Designing a minibinder against a DUF6916 domain-containing protein

The target is a DUF6916 domain-containing protein, possibly just one domain of it, and the binder is a 64-residue miniprotein.

Target sequence: MDLLTLEHFAGCVDETFAADLDGMRVDFVLVEARALPGARADAPRAPFSLLFRNAAPILFPQQTFPMRHARVGEVGIFLVPIAQERAGFLYQAVFT

Starting binder: MEIVAKEVPGFGKIVRIVDKNGERRPFFWNNLEHLSLFLRPRLSEEEFEEVMREVKRREEEALQ

Here is the predicted structure of the unmutated complex.
């Protein structure tokens, strides 16, 4: 499986990634995909970040979420809670 | 601008920016690298530096 890049996610903004936590479905909506500075010519991938929103009133600790999305497929994404919103929380992933 | 960073039992390490227009929503500093990457494009340089200084101060204080 090739490395996931910003391009793999950029077309999926506003789409839902379904996580499975011990049989519980947790939905994360991708709300932003952003290029990060610091790309190196010798690196296998240009760095980027993703923001996901989950509307549940539960704050999930940072962890890898096994996610499924129709076009991206099955992927484990390490998410870090980063902000509280009016309805739920934002989580950030960083790919370097 | 006033920066309030604290640990809320049962919830987490939270930092808020309080300005003349009211209190902003909390951010989490459990992961300083992620917080820095998140805030830098969203705040002015002055605001960013003040937030990161206060969060690092609280982190250092908690280790003592």
């Amino acid at each position: 499986m090739d490395l996931l890049t910003l391009e793999h996610f950029a077309g999926c903004v506003d789409e839902t990634f379904a996580a499975d936590l011990d049989g519980m479905r947790v939905d994360f909506v991708l709300v932003e995909a952003r290029a990060l500075p610091g790309a190196r010519a010798d690196a296998p991938r240009a760095p980027f970040s993703l923001l996901f929103r989950n509307a549940a009133p539960i704050l999930f600790p940072q962890q890898t979420f096994p996610m499924r999305h129709a076009r991206v497929g099955e992927v484990g994404i390490f998410l870090v809670p980063i902000a509280q919103e009016r309805a739920g929380f934002l989580y950030q992933a960083v790919f370097t | 601008m006033e920066i309030v960073a604290k640990e809320v039992p049962g919830f987490g390490k939270i930092v808020r920016i309080v300005d003349k227009n009211g209190e902003r929503r909390p951010f989490f500093w459990n992961n300083l690298e992620h917080l820095s990457l998140f805030l830098r494009p969203r705040l002015s340089e002055e605001e960013f530096e003040e937030v990161m200084r206060e969060v690092k101060r609280r982190e250092e204080e908690a280790l003592q």

The site lies mostly on the target's strands. It includes the stretch from V80 to Q84, the hydrophobic L51, F89, L90 and V94, the polar Q92 and the charged E32 and R34, with L36, L59 and Q62 on loops. The binder meets it mainly with its third strand and first helix. All structures and outcomes here come from computer prediction, and no binding has been measured.

1. What happens with F27→Y and H34→R in the binder? F27, on the third strand, rests on target A83, while H34, on the first helix, lies against target V80, Q92, A93 and V94 and hydrogen-bonds to Q92. Predicted binding is weaker. Y27 still meets A83, and the arginine bonds to the Q92 backbone but fits less closely around Q92 and A93. That looser fit may matter, though the two changes cannot be separated. The starting design stays.

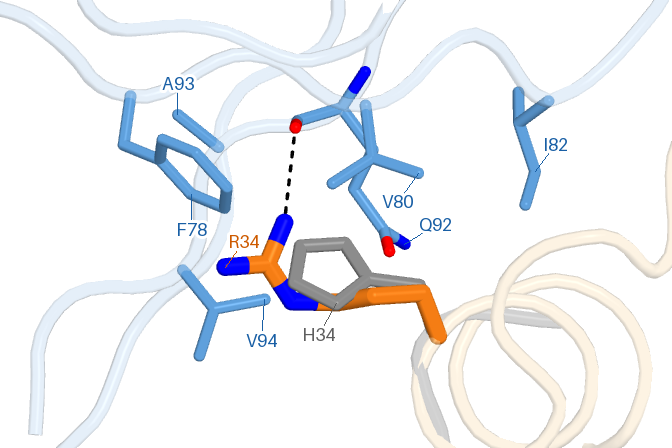
H34→R near target V80, Q92, A93 and V94, with the old side chain gray, the new one orange and target residues blue. Each close-up shows one of several predicted models, with close polar atoms joined by dashes; some don't hold up in repeat predictions, and the text doesn't count them.

2. How does the binder fare with R25→I and L35→V? R25, on the third strand, lies along target Q84 and E85, near the like charge of R86, and L35, on the first helix, contacts target I82. This design is predicted to bind more weakly and is set aside. I25 makes no lasting contact, V35 hardly reaches I82, and binder F27 loses target A83. The shorter, branched side chains probably leave gaps.

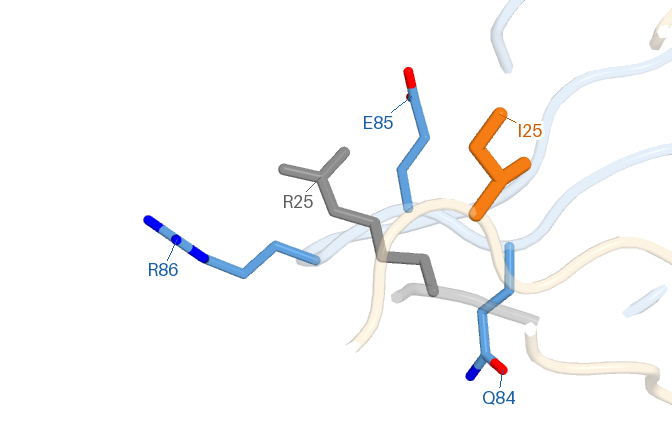
R25→I beside target Q84, E85 and R86.

3. What if H34→R is paired with P26→A? Binder P26, on the third strand, touches target Q84 and shares a backbone hydrogen bond with it, while H34 sits on the target patch around Q92. The pair is computed to be favorable, and this becomes the best design so far. A26 keeps the backbone bond, and binder R34 lies across target V80, Q92 and V94, bonding to the Q92 backbone. Alanine may suit a strand better than rigid proline does, but neither change is tested alone.

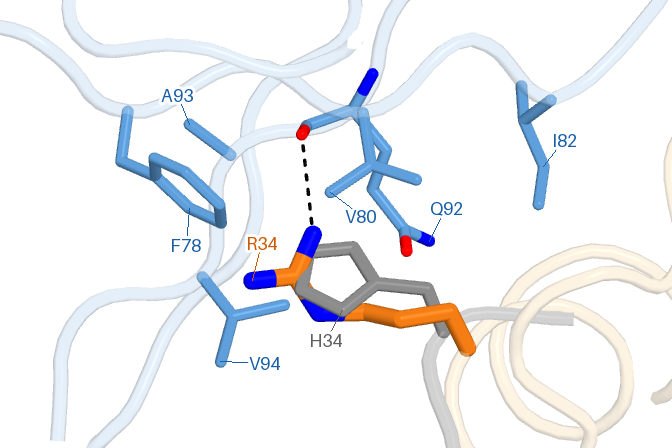
H34→R with target V80, Q92 and V94 nearby.

4. What do F27→Y and N31→S do on this background? Binder F27 rests on target A83, and N31, in a loop, now has no regular contact with the target. The design is predicted to bind more tightly, so both changes are carried forward. Y27 keeps A83 and S31 stays clear of the target, which leaves the gain unexplained by contacts. Both changes from design 1 are now present, suggesting that their effect depends on the residues around them.

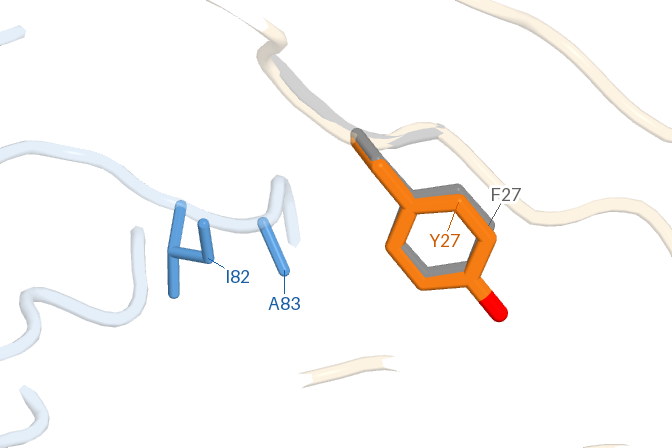
F27→Y next to target I82 and A83.

5. What comes of A5→V and K56→R? Binder A5 is on the first strand and K56 on the second helix, and neither engages the target. Predicted binding is much weaker, and design 4 remains the best design so far. The new residues do not engage it either, but binder F11 trades target F89 for P61. An indirect effect through the binder's fold is possible, though the contacts do not show a cause.

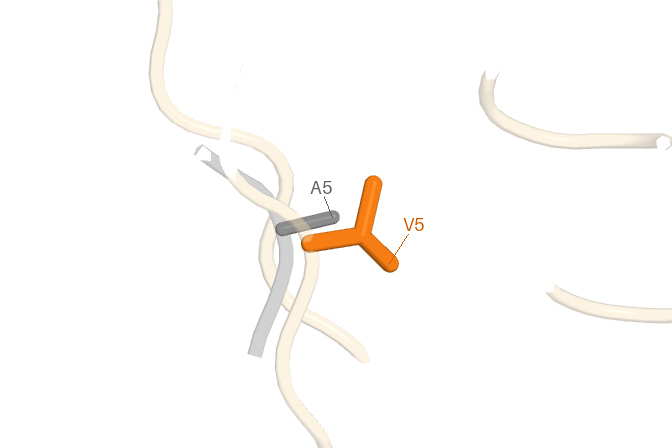
A5→V, with no target residue close enough to draw.

6. How do Y27→V and F38→Y work together? Binder Y27 meets target A83, and F38, on the first helix, nestles among target L51, I82, A83 and L90. The pair is computed to be strongly unfavorable and is dropped. V27 touches I82 and A83, and Y38 keeps the same neighbors while adding a hydrogen bond to target E85. Elsewhere, binder F11 loses target F89 and binder R34 loses V94. Accommodating the hydroxyl, or losing the ring at 27, may disturb the wider fit.

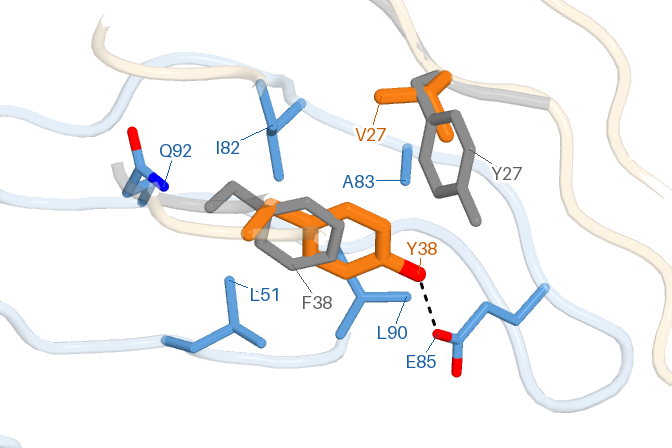
F38→Y and Y27→V among target L51, I82, A83, E85 and L90.

7. What follows from N30→H and R42→M? Binder N30, in a loop, grazes target Q62 and P81, and R42, on the first helix, forms a salt bridge with target E32 near the like-charged target R34. This design is predicted to bind far more weakly and is not kept. The model cannot place it reliably, so its contacts are unknown. Methionine cannot form the salt bridge, a plausible cost, but the histidine may contribute too.

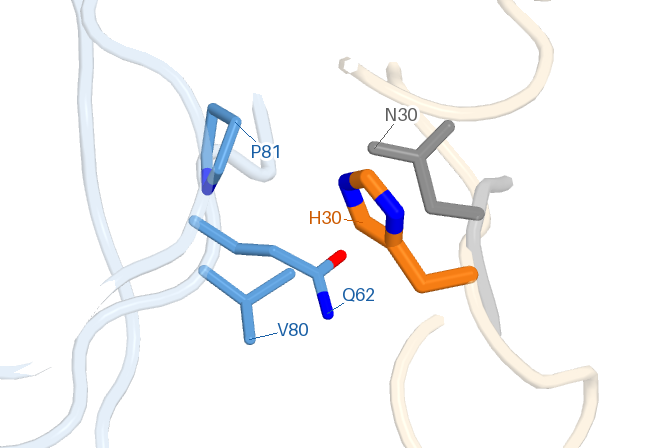
N30→H near target Q62, V80 and P81.

8. What is the effect of N30→V with R34→E? Binder N30 brushes target Q62 and P81, while binder R34 covers target V80, Q92 and V94. The changes are predicted to weaken binding, so design 4 stands. V30 only skims Q62. E34 keeps V94 and a backbone hydrogen bond with Q92 but loses V80, and binder F11 leaves target F89. The shorter, acidic side chain probably covers this partly hydrophobic patch less well.

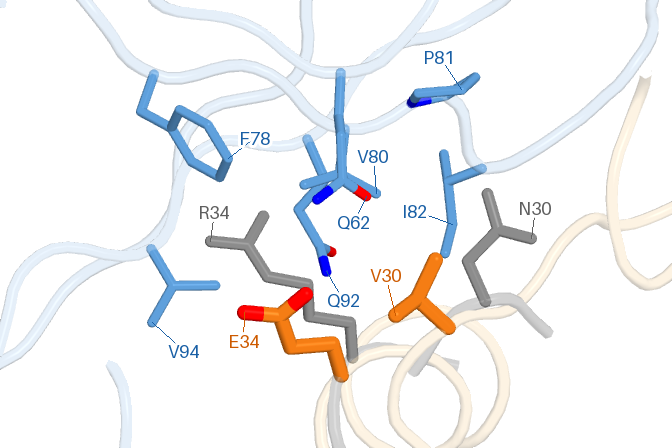
R34→E and N30→V with target Q62, V80, Q92 and V94.

9. What about R34→K and F38→A, both on the binder's first helix? The arginine spans target V80, Q92 and V94, and the phenylalanine sits against target L51, I82, A83 and L90. Predicted binding is far weaker, and both changes are discarded. The binder shifts position: A38 reaches only I82, K34 just grazes target Q62, and binder F11 loses target L59 and F89. Removing the large ring likely unseats the helix, though the lysine may share responsibility.

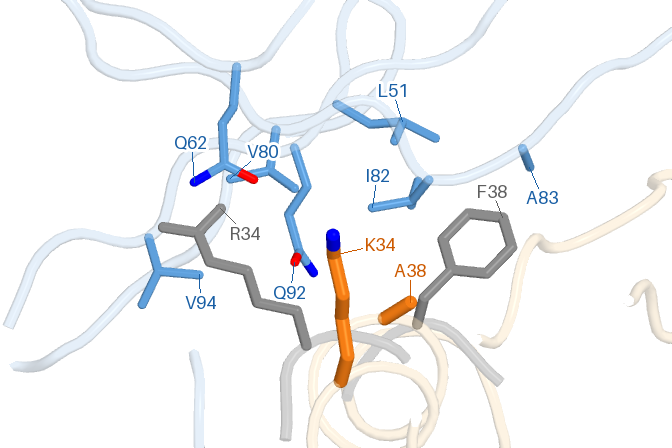
F38→A and R34→K near target L51, V80, I82, A83 and Q92.

10. What happens with R16→T and F38→M? Binder R16, on the second strand, makes only glancing contact with target Q84, while F38 occupies the hydrophobic patch around target L51 and I82. The design is predicted to bind much more weakly and is left behind. No trustworthy arrangement of the complex emerges. Flexible methionine may be a poor substitute for a flat ring, or the binder's sheet may depend on R16.

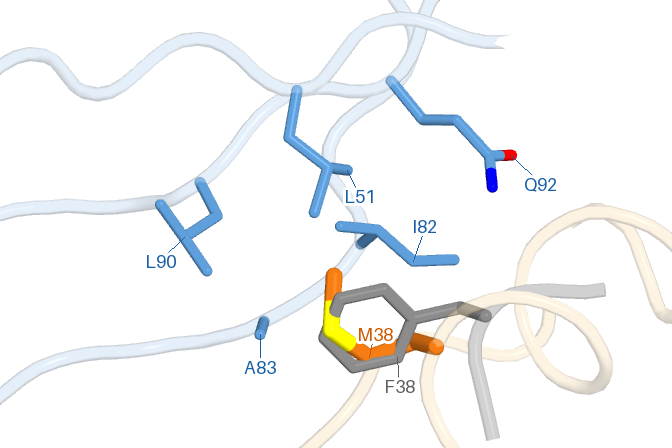
F38→M, overlaid on the earlier design's pose, with target L51, I82, A83 and L90.

11. How do R16→L and R42→K turn out? Binder R16 lightly touches target Q84, and R42 pairs with target E32. This combination is computed to be highly unfavorable, leaving design 4 in place. L16 has no steady partner on the target, and K42 scarcely reaches E32 despite keeping the positive charge. The lost salt bridge could reflect lysine's shorter reach or a disturbance that starts at position 16.

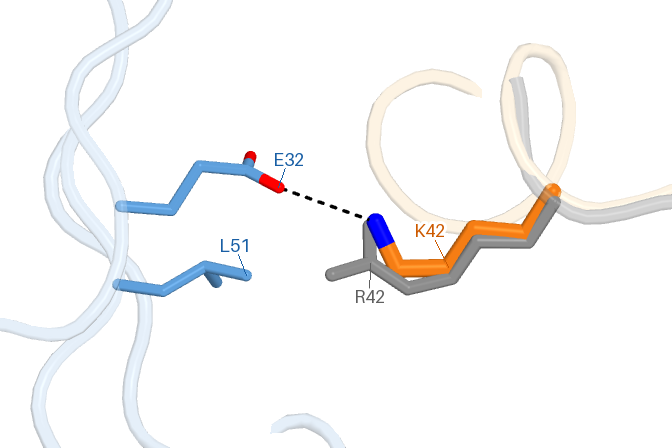
R42→K beside target E32 and L51.

12. What do F11→Y and R42→I bring? Binder F11, on the second strand, lies against target L59 and F89, and R42 supplies the salt bridge to target E32. Predicted binding is weaker, so neither change is adopted. Y11 holds F89 but loses L59, and I42 is out of contact with the target. A polar hydroxyl may suit the leucine poorly, and isoleucine offers the glutamate no opposite charge.

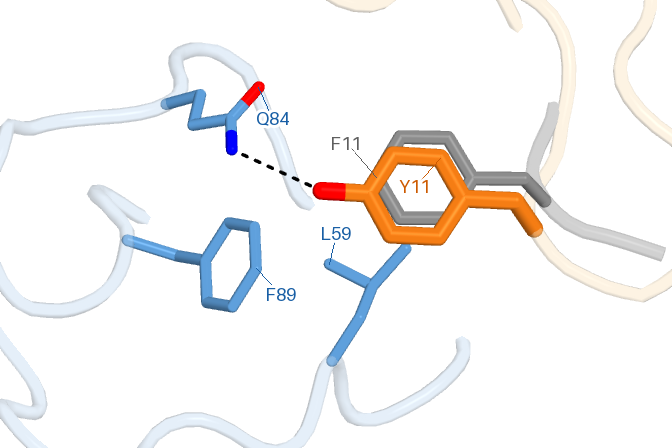
F11→Y near target L59, Q84 and F89.

13. How does the design respond to F28→I and L37→M? Binder F28, on the third strand, contacts target L59, P81, I82, A83 and F89 and shares a backbone hydrogen bond with I82. Binder L37, on the first helix, touches target L36. The changes are predicted to weaken binding greatly and are not retained. I28 keeps the backbone bond but loses A83, M37 adds target V94, and binder R34 lies less closely on target Q92. Isoleucine probably fills this broad hollow less well than an aromatic ring.

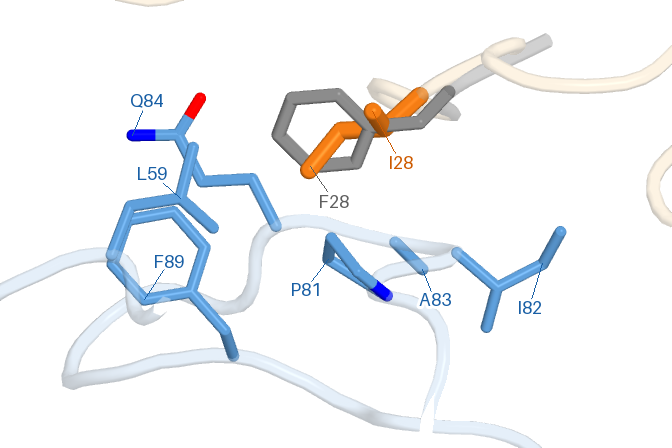
F28→I among target L59, P81, I82, A83 and F89.

14. What results from F11→N and L37→H? Binder F11 rests against target L59 and F89, and L37 against target L36. Predicted binding is much weaker, and design 4 is still the best design so far. The binder's placement is too uncertain to read contacts from. Both changes put polar groups where hydrophobic side chains met, which probably removes favorable burial.

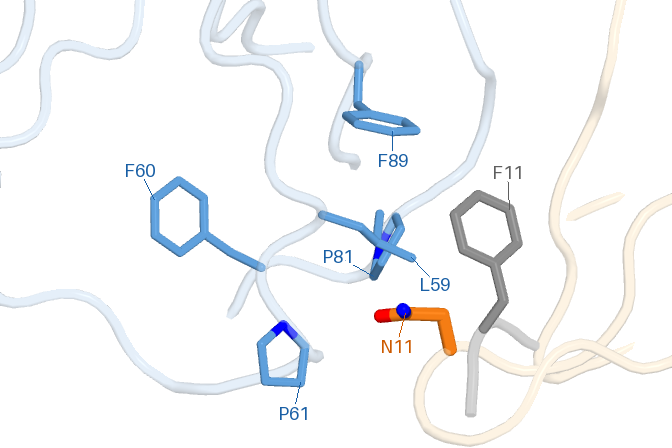
F11→N, overlaid on the earlier design's pose, with target L59, P61 and F89.

15. What if R42→K comes with A26→L? Binder A26 shares a backbone hydrogen bond with target Q84, and R42 bridges to target E32. Predicted binding is about the same, so design 4 is retained. L26 keeps the backbone bond and adds side-chain contact with Q84, and this time K42 forms the salt bridge. Lysine can evidently serve here, which points to R16→L as the likelier problem in design 11, unless L26 is masking a cost.

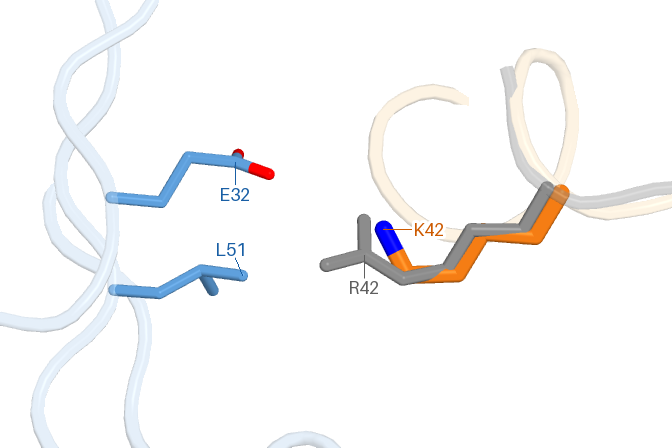
R42→K with target E32 and L51.

16. What is the outcome of R16→I and F38→V? Binder R16 skims target Q84, and F38 sits among target L51, I82, A83 and L90. The pair is computed to be very unfavorable and is not taken up. The model finds no dependable placement for the binder. Valine is probably too small for the patch and suits a helix poorly, but the loss of R16 could also be responsible.

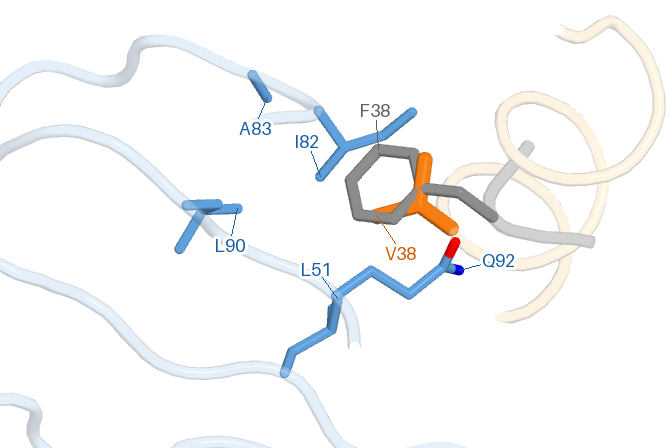
F38→V near target L51, I82, A83 and L90.

The best design overall is design 4, which carries P26→A, F27→Y, N31→S and H34→R. It is predicted to bind more tightly than the starting design, with a confidently modelled interface.

Final binder: MEIVAKEVPGFGKIVRIVDKNGERRAYFWNSLERLSLFLRPRLSEEEFEEVMREVKRREEEALQ

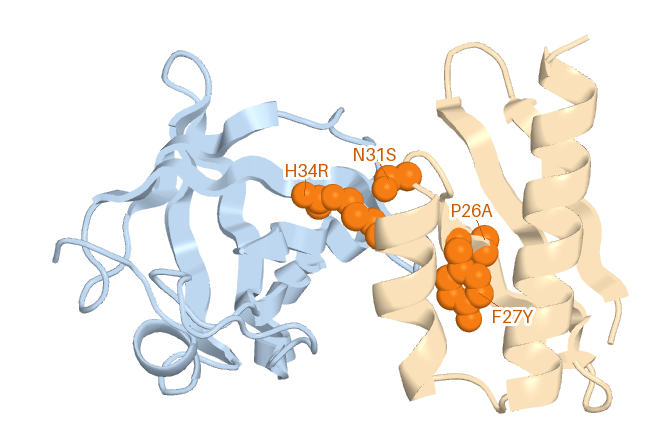
The whole final complex, with the target pale blue, the binder pale orange and side chains that differ from the start as orange spheres.

What does this target want from a binder? Every design changed two residues at once, so preferences at single positions are inferences. The predictions favor a strand whose backbone pairs with target Q84 and I82 through binder positions 26 and 28, with alanine or leucine at 26 and an aromatic ring at 27 over target A83. They favor phenylalanine at binder 11 and 28, against target L59 and F89, and at 38, against target L51, I82, A83 and L90.

Along the binder's helix, they favor arginine at 34 across target V80, Q92 and V94 in the final design's setting, leucine at 35 and 37, and a positive side chain at 42 for target E32. They also favor keeping binder R16, despite its slight contact, since every design that replaces it has much weaker predicted binding. The changes to avoid are those that shrink the phenylalanines or make them more polar, or that remove the charge at 42. Neither an added hydrogen bond nor a mild substitution away from the interface guarantees that predicted binding will hold up.